# Designing a Minibinder for a Bacterial Sensor Protein

A tryptophan near the end of the target's chain offers a binder its broad aromatic ring, with small hydrophobic side chains and positive charges nearby. It belongs to Sensor, a protein from Gammaproteobacteria, and the binding site extends from it to the target's N-terminal helices.

The target sequence: MDRISRESIEQASLWMARLWADDVTEQDKKAFNTWRTAHPDNEFAWQQLENLQKKFASVPNPQLSGKVLGRNRRGTTRRQVLLWGGVSVSTLALMMSTQVTQPTGAEYATATGEVRSLSLSDGTELIMNTATRVFVDFNQSERILHLVQGEIMITSGHHLTPFKVITGQGRIVPIGTRYTVHQQAEQTQVSVYEGEVAVYPEQSFESTHILSGESIVFNANRTDTKYANRATDALWLKQKILAQATPLPDFINDLARYRRGVIKVDPSLHHLKLTGVFSTRDTDKTLYNVSQVLPIEIRYRTPLWVSITPKQNH

The starting binder, 64 residues long: DKDLQRLYNLFIKLFEKMGSKMPVSELQEKIDVPFEIFMQLKAAGSEEDIKEFLDDFEKIIDNL

Co-folded model of the target and the binder:
């Protein structure tokens, strides 16, 4: 389980507000601890809010640490005493935490902007695109790769033990293949370059077979119509993006995968289109190159906040 | 600090809207980056840029 239930998120927010209130009781603290330990999702949701509070508590501003945080809809006394809140229960509860619900196996990860090649113990070749996380769990009965986040290229090794890729939306079973898998928020994209794969949406008993030259997108319930592989689909293996009359916002969204931060495209520029091959290795240089072929200005508001605006000659 | 409180409230809103829709590690990055940008703008003393950033961030969250 890598996602937190909506109910646990809502309840965590309510508990945060309650525990910050001036009138919090020992009964409240006991009820909180009971709730927190009742389900792993409750603990995960609480930890996210607690981490947020710690982040804001580290800001060097005395007014902030005492008064500003945690304003919620009940008009509570506003969140102050945030880490101090008089929440003695949180200290003891941390000793009882934390069950991490990650897939089993060895973890491999790439940083933002990193593309990494590796050979797995079974001879499988794995290439990981930017910001990708996988867990590899091989044993004598089966070979399982959990794609938690990001995008991979897999070239099957010579091995008799069954292999499968598990994503958030289902599983992919290859038959002597070379293919990519991209885990997106609510769907999985698969492109096959050699051989064949079968995809199995998590909530479906039906499978769909994808042959060489074909791509598909599926969610937990169903698959979409197959389509032909695009020339643009695998250029990330060479750390490039191919644009073919591509709208500027779409190109920037793709480029943004390879850097930390935010890039905002002024709405007035959404009609602009870009054609060319661009590197993902140095995204600042790529932004500069785009500014040389389109009437745009690249403004670094901070190192992590980039605005793309119309060129100032008006 | 009104701007810091505004940012905190936007993160709570983000957590409530999207916390169940993405992996925890991705959610953490979607908090860490805007927080880091905010701190960079505070260090630069740019009140106008802070307001613009928070306005933009709020629009993104509202459209999720």

The binder's first helix lies against the target's helices, its third sits by that tryptophan, Trp305, and its second spans both regions. In each round, a script makes one or more replacements in the current lead, the best design so far. All structures and binding effects described here are computer predictions, not laboratory measurements.

## The first loop and the helices around it

What does S20D do in the binder's first loop? Predicted affinity stays about the same, and the starting design remains the current lead. Ser20 rests against the target's Arg6, while Asp20 adds a salt bridge to it and touches the target's Ile9. The binder's Glu16 and Lys17 also gain backbone hydrogen bonds to Arg6. The cost of pulling polar groups out of water may offset these gains.

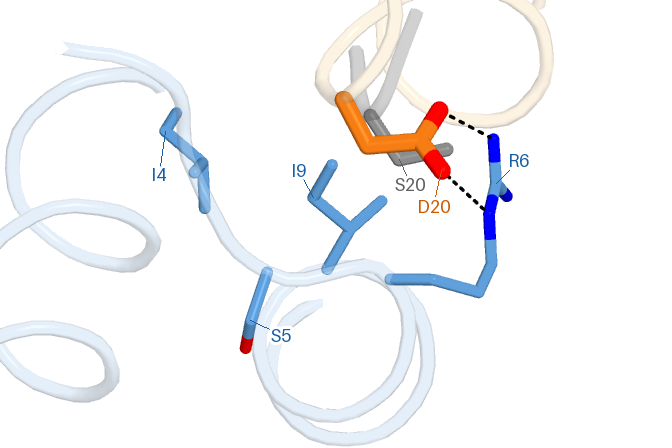
S20D beside the target's Arg6 and Ile9, with the old side chain in gray, the new one in orange and target residues in blue. These views use one predicted model apiece and draw its polar contacts as dashes; only those that persist from model to model count as bonds in the text.

How do N9M, E29Q and F53R, one in each helix, fare together? The predicted effect is strongly negative, and they are dropped. In the current lead, Asn9 has no steady target contact, Glu29 pairs with the target's Arg260, and Phe53 lies against Trp305. The variant cannot be placed reliably, so its contacts are unknown, though losing a charge pair and an aromatic ring could plausibly hurt.

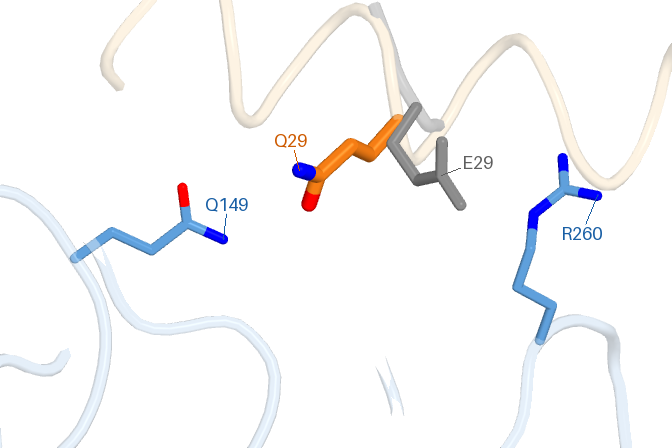
E29Q near the target's Gln149 and Arg260, with the variant laid onto the earlier pose.

What about E16Q in the first helix? It is predicted to be harmless but brings no gain, so Glu16 stays. Both glutamate and glutamine hydrogen-bond to the target's Ser13, suggesting that this hydroxyl has no need of a charged partner.

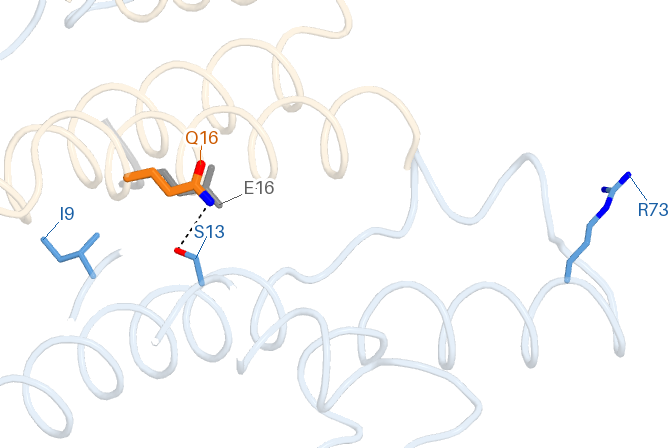
E16Q with the target's Ile9, Ser13 and Arg73.

What happens when Y8R, S20D and P23A arrive together? Predicted affinity increases, and this variant becomes the current lead. The binder's Tyr8 touches the target's Trp20, Leu52, Gln53, Phe56, Leu69 and Gly70, whereas Arg8 keeps only Phe56. Asp20 again pairs with Arg6, and position 23 trades the target's Arg3 for Val148. The binder's Ile12 also eases away from Leu52.

These contacts do not readily explain the gain. Since S20D alone changes little, the benefit probably involves another replacement or the combination.

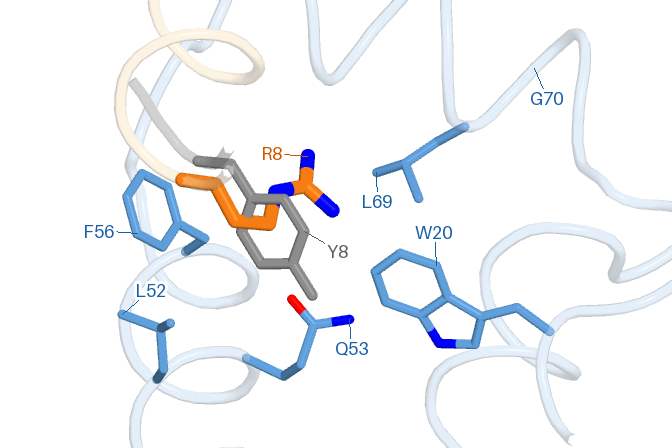
Y8R among the target's Trp20, Leu52, Gln53 and Phe56.

## Around the target's Trp305 and Val262

How does the third helix respond to E52A? The modelled interaction gets much weaker, so Glu52 is retained. Glutamate forms a salt bridge with the target's Arg301 and leans on Trp305, while alanine scarcely reaches either. Both charge and length probably matter here.

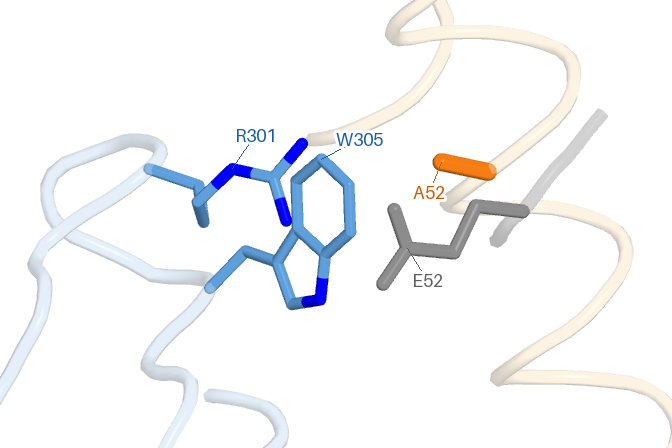
E52A beside the target's Arg301 and Trp305.

What comes of P34R in the second helix? It is computed to be favorable and joins the current lead. Pro34 has no lasting contact with the target, but Arg34 settles against its Val262. Elsewhere, the binder's Gly19 gains a backbone hydrogen bond with the target's Ile4. Arginine's long hydrocarbon stem may suit the valine, and removing proline may also steady the helix.

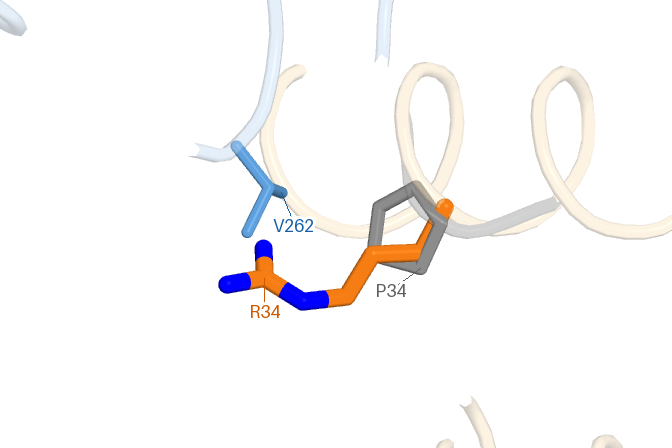
P34R next to the target's Val262.

Where do E29D, I37Y and E52Q take the design? Predicted affinity decreases sharply, and none is kept. The binder shifts, and neither the shorter Asp29 nor the neutral Gln52 preserves the former salt bridge. Ile37 nestles among the target's Val262, Leu304 and Trp305, whereas Tyr37 meets Leu274, Phe278 and Val293. Tyrosine may be too bulky for the original spot, but the lost charge pairs could matter as much.

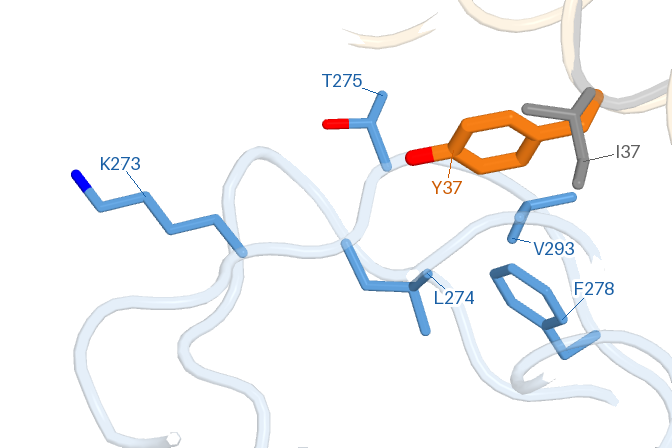
I37Y with the target's Leu274, Phe278 and Val293, the old binder laid onto the new pose.

## The target's helical face and its surroundings

Do R8F, D20Y and S46D change the picture? The modelled interaction is essentially unchanged, and the current lead stands. Phe8 keeps arginine's contact with the target's Phe56 and adds Leu52 and Gln53. Tyr20 hydrogen-bonds to the target's Arg6 in place of the salt bridge, and nearby backbone bonds to Arg6 and Ile4 disappear. Position 46 stays off the interface. Gains and losses may simply cancel.

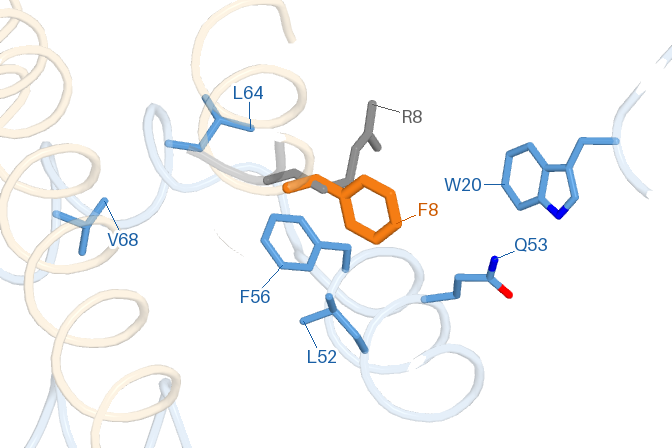
R8F among the target's Trp20, Leu52, Gln53 and Phe56.

What is the effect of I12F, E29L and F53L? The set is predicted to be very harmful and is discarded. Ile12 only grazes the target's Leu52, while Phe12 reaches Met16, Leu49, Leu52 and Gln53. However, the binder's Phe15 leaves the target's Ile9 and Ala45 for Leu52, and Leu29 cannot pair with Arg260. Leu53 still touches Trp305. Extra contact in one place apparently fails to make up for the other changes.

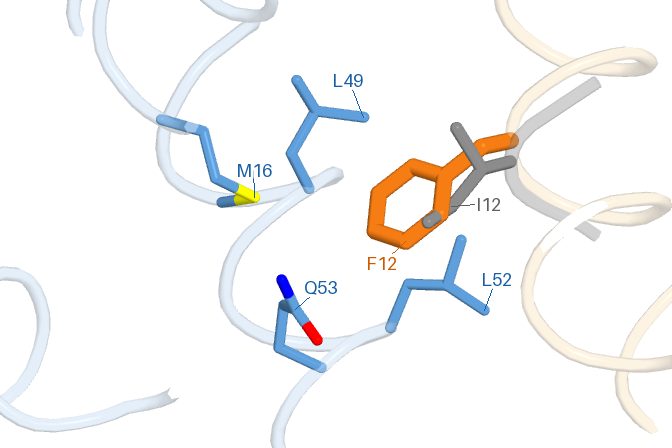
I12F with the target's Met16, Leu49, Leu52 and Gln53.

How does the second helix take I31L, R34Y and I37F? They are computed to be highly unfavorable, leaving the current lead in place. Leu31 loses isoleucine's contacts with the target's Leu52 and Lys55. In a shifted pose, position 34 leaves the target's Val262 for Val89 and Leu92, and position 37 keeps Val262 but exchanges Leu304 and Trp305 for Trp84. A ring at 37 again accompanies displacement, although its own role is not isolated.

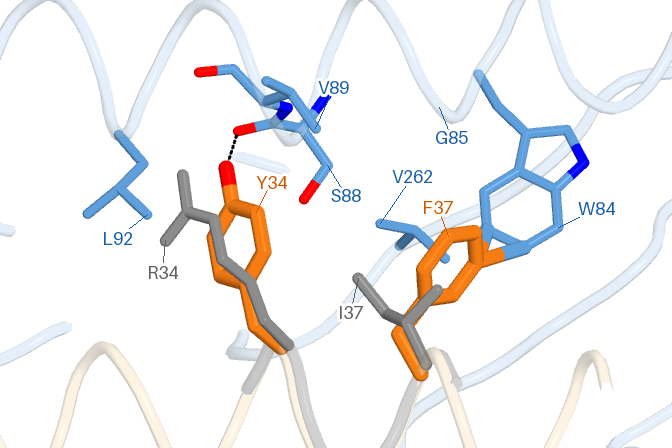
I37F and R34Y near the target's Trp84, Val89, Leu92 and Val262, the old binder laid onto the new pose.

## The target's strands and loops

What does F53V do on its own? The predicted effect is large and negative, so Phe53 stays. Valine still touches the target's Trp305, but the binder moves: its Leu4 loses the target's Phe56 and Val59, and its Leu7 loses Phe56. The large ring may help position the whole helical bundle, which would fit the poor results of the variants containing Arg53 or Leu53.

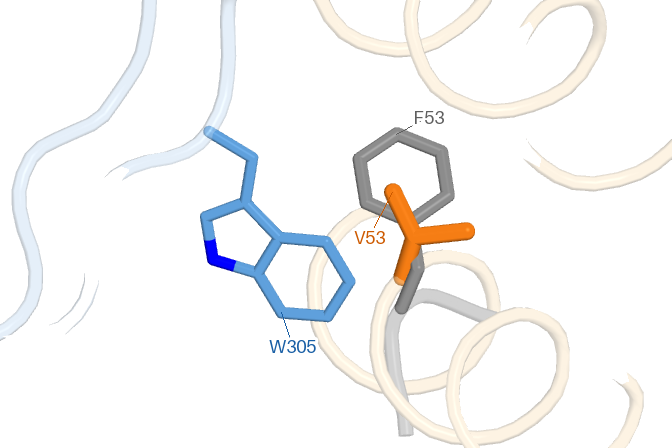
F53V beside the target's Trp305, the old binder laid onto the new pose.

And G19Y, S25L and E36I? The modelled interaction gets weaker, and the set is left behind. The binder adopts a different pose, in which Tyr19 lacks glycine's backbone bond to the target's Ile4. Leu25 still touches the target's Arg133 but loses serine's hydrogen bonds to it and Gln149. Ile36 keeps the target's Leu304 while giving up a salt bridge with Arg260. Any of these polar losses could contribute.

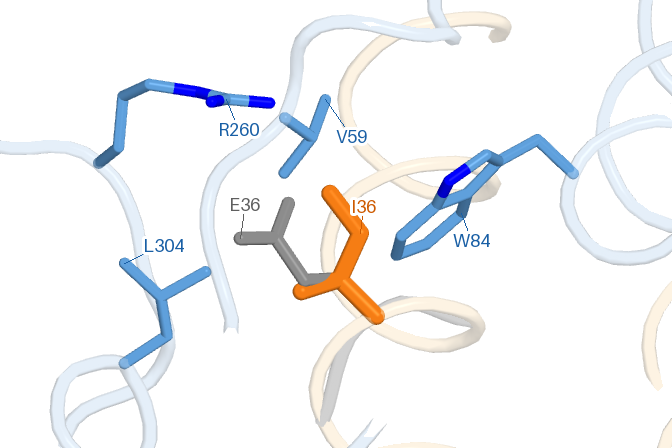
E36I with the target's Arg260 and Leu304, the old binder laid onto the new pose.

What follows from R34V, L41Y and D56F? Predicted affinity decreases greatly, so the current lead carries on. Val34 loses arginine's contact with the target's Val262, while Tyr41 touches Thr302 and Trp305 as leucine does. The binder's new Phe56 reaches Val262 and Trp305 but forfeits aspartate's salt bridge with the target's Lys264. The binder's Ile37 also loses Val262, hinting that the added rings crowd this patch.

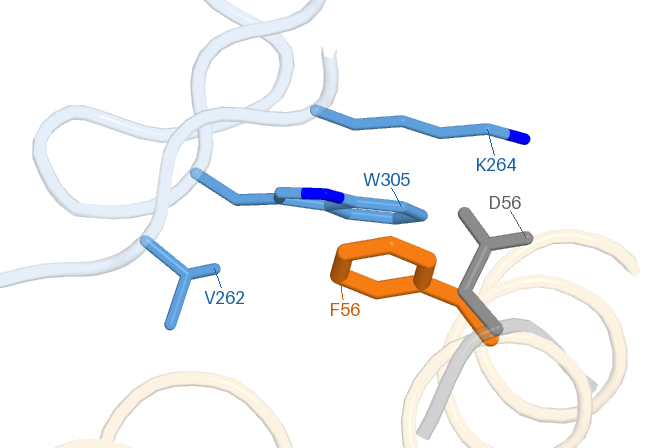
D56F among the target's Val262, Lys264 and Trp305.

How do D20S, M22H and E26R play out around the first loop? Together they are computed to be unfavorable and are not adopted. Ser20 loses the salt bridge to the target's Arg6, and neighboring backbone bonds to Arg6 go too. His22 makes firmer contact with the target's Ala185 than methionine does, but Arg26 only brushes Gln149, which Glu26 rests against. Removing acids near the target's arginines may be part of the cost.

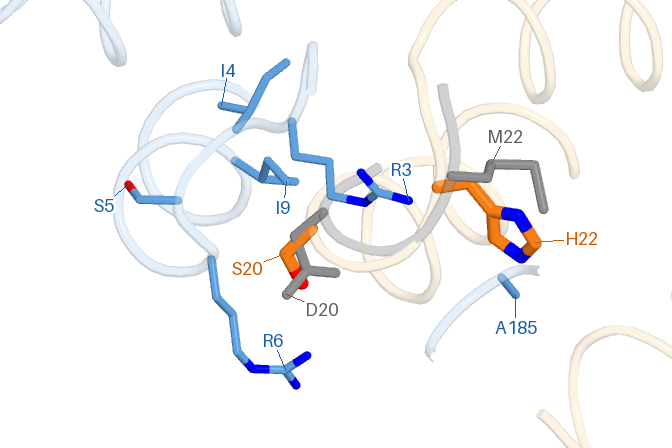
D20S and M22H near the target's Arg3, Ile4, Arg6 and Ala185.

What does I37E do by itself? The modelled interaction gets far weaker, and Ile37 is retained. Glutamate holds on to the target's Leu304 but loses Val262 and Trp305, and the salt bridge from the binder's Glu29 to Arg260 also breaks. This hydrophobic patch probably offers a carboxylate little in return for shedding its water.

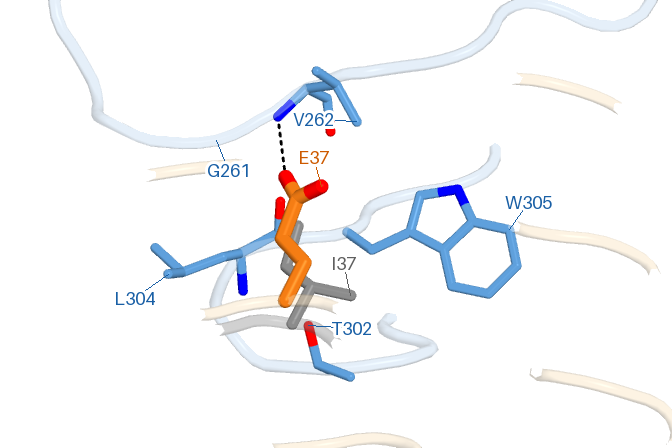
I37E with the target's Val262, Leu304 and Trp305.

## The whole interface

The best design carries Y8R, S20D, P23A and P34R. Its predicted binding is much stronger than that of the start, and its interface is modelled with confidence.

The final sequence: DKDLQRLRNLFIKLFEKMGDKMAVSELQEKIDVRFEIFMQLKAAGSEEDIKEFLDDFEKIIDNL

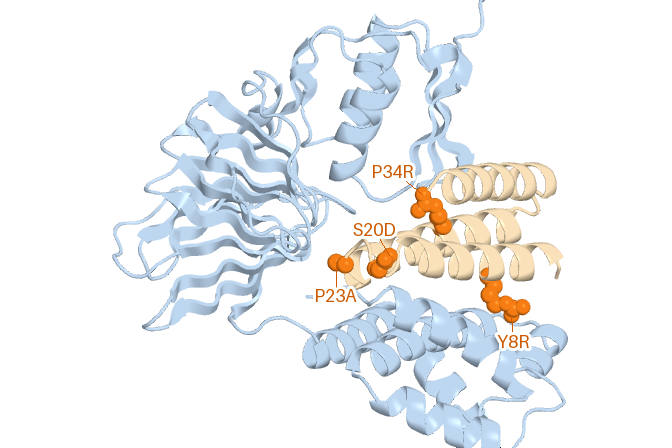
The final complex, with the target in pale blue, the binder in pale orange and side chains that differ from the start as orange spheres.

Around the target's Trp305, the predictions favor a branched hydrophobic residue at binder position 37, a large aromatic ring at 53, and a glutamate at 52 that reaches the target's Arg301. Beside the target's Val262, they prefer arginine to proline at 34. Each preference rests on a single replacement.

Less directly, they favor keeping the binder's Glu29 and Glu36 by the target's Arg260, Asp56 by Lys264, and the hydrogen bonds of the binder's Gly19 and Ser25. The binder's Phe11, Phe15 and Phe35 cover the target's helical face, though none is tested by replacement. Positions 8, 16 and 20 appear more tolerant.

The computed results argue against a negative charge at 37 or small side chains at 52 and 53. More tentatively, they discourage bulky rings at 37 and trading salt bridges for extra hydrophobic contact.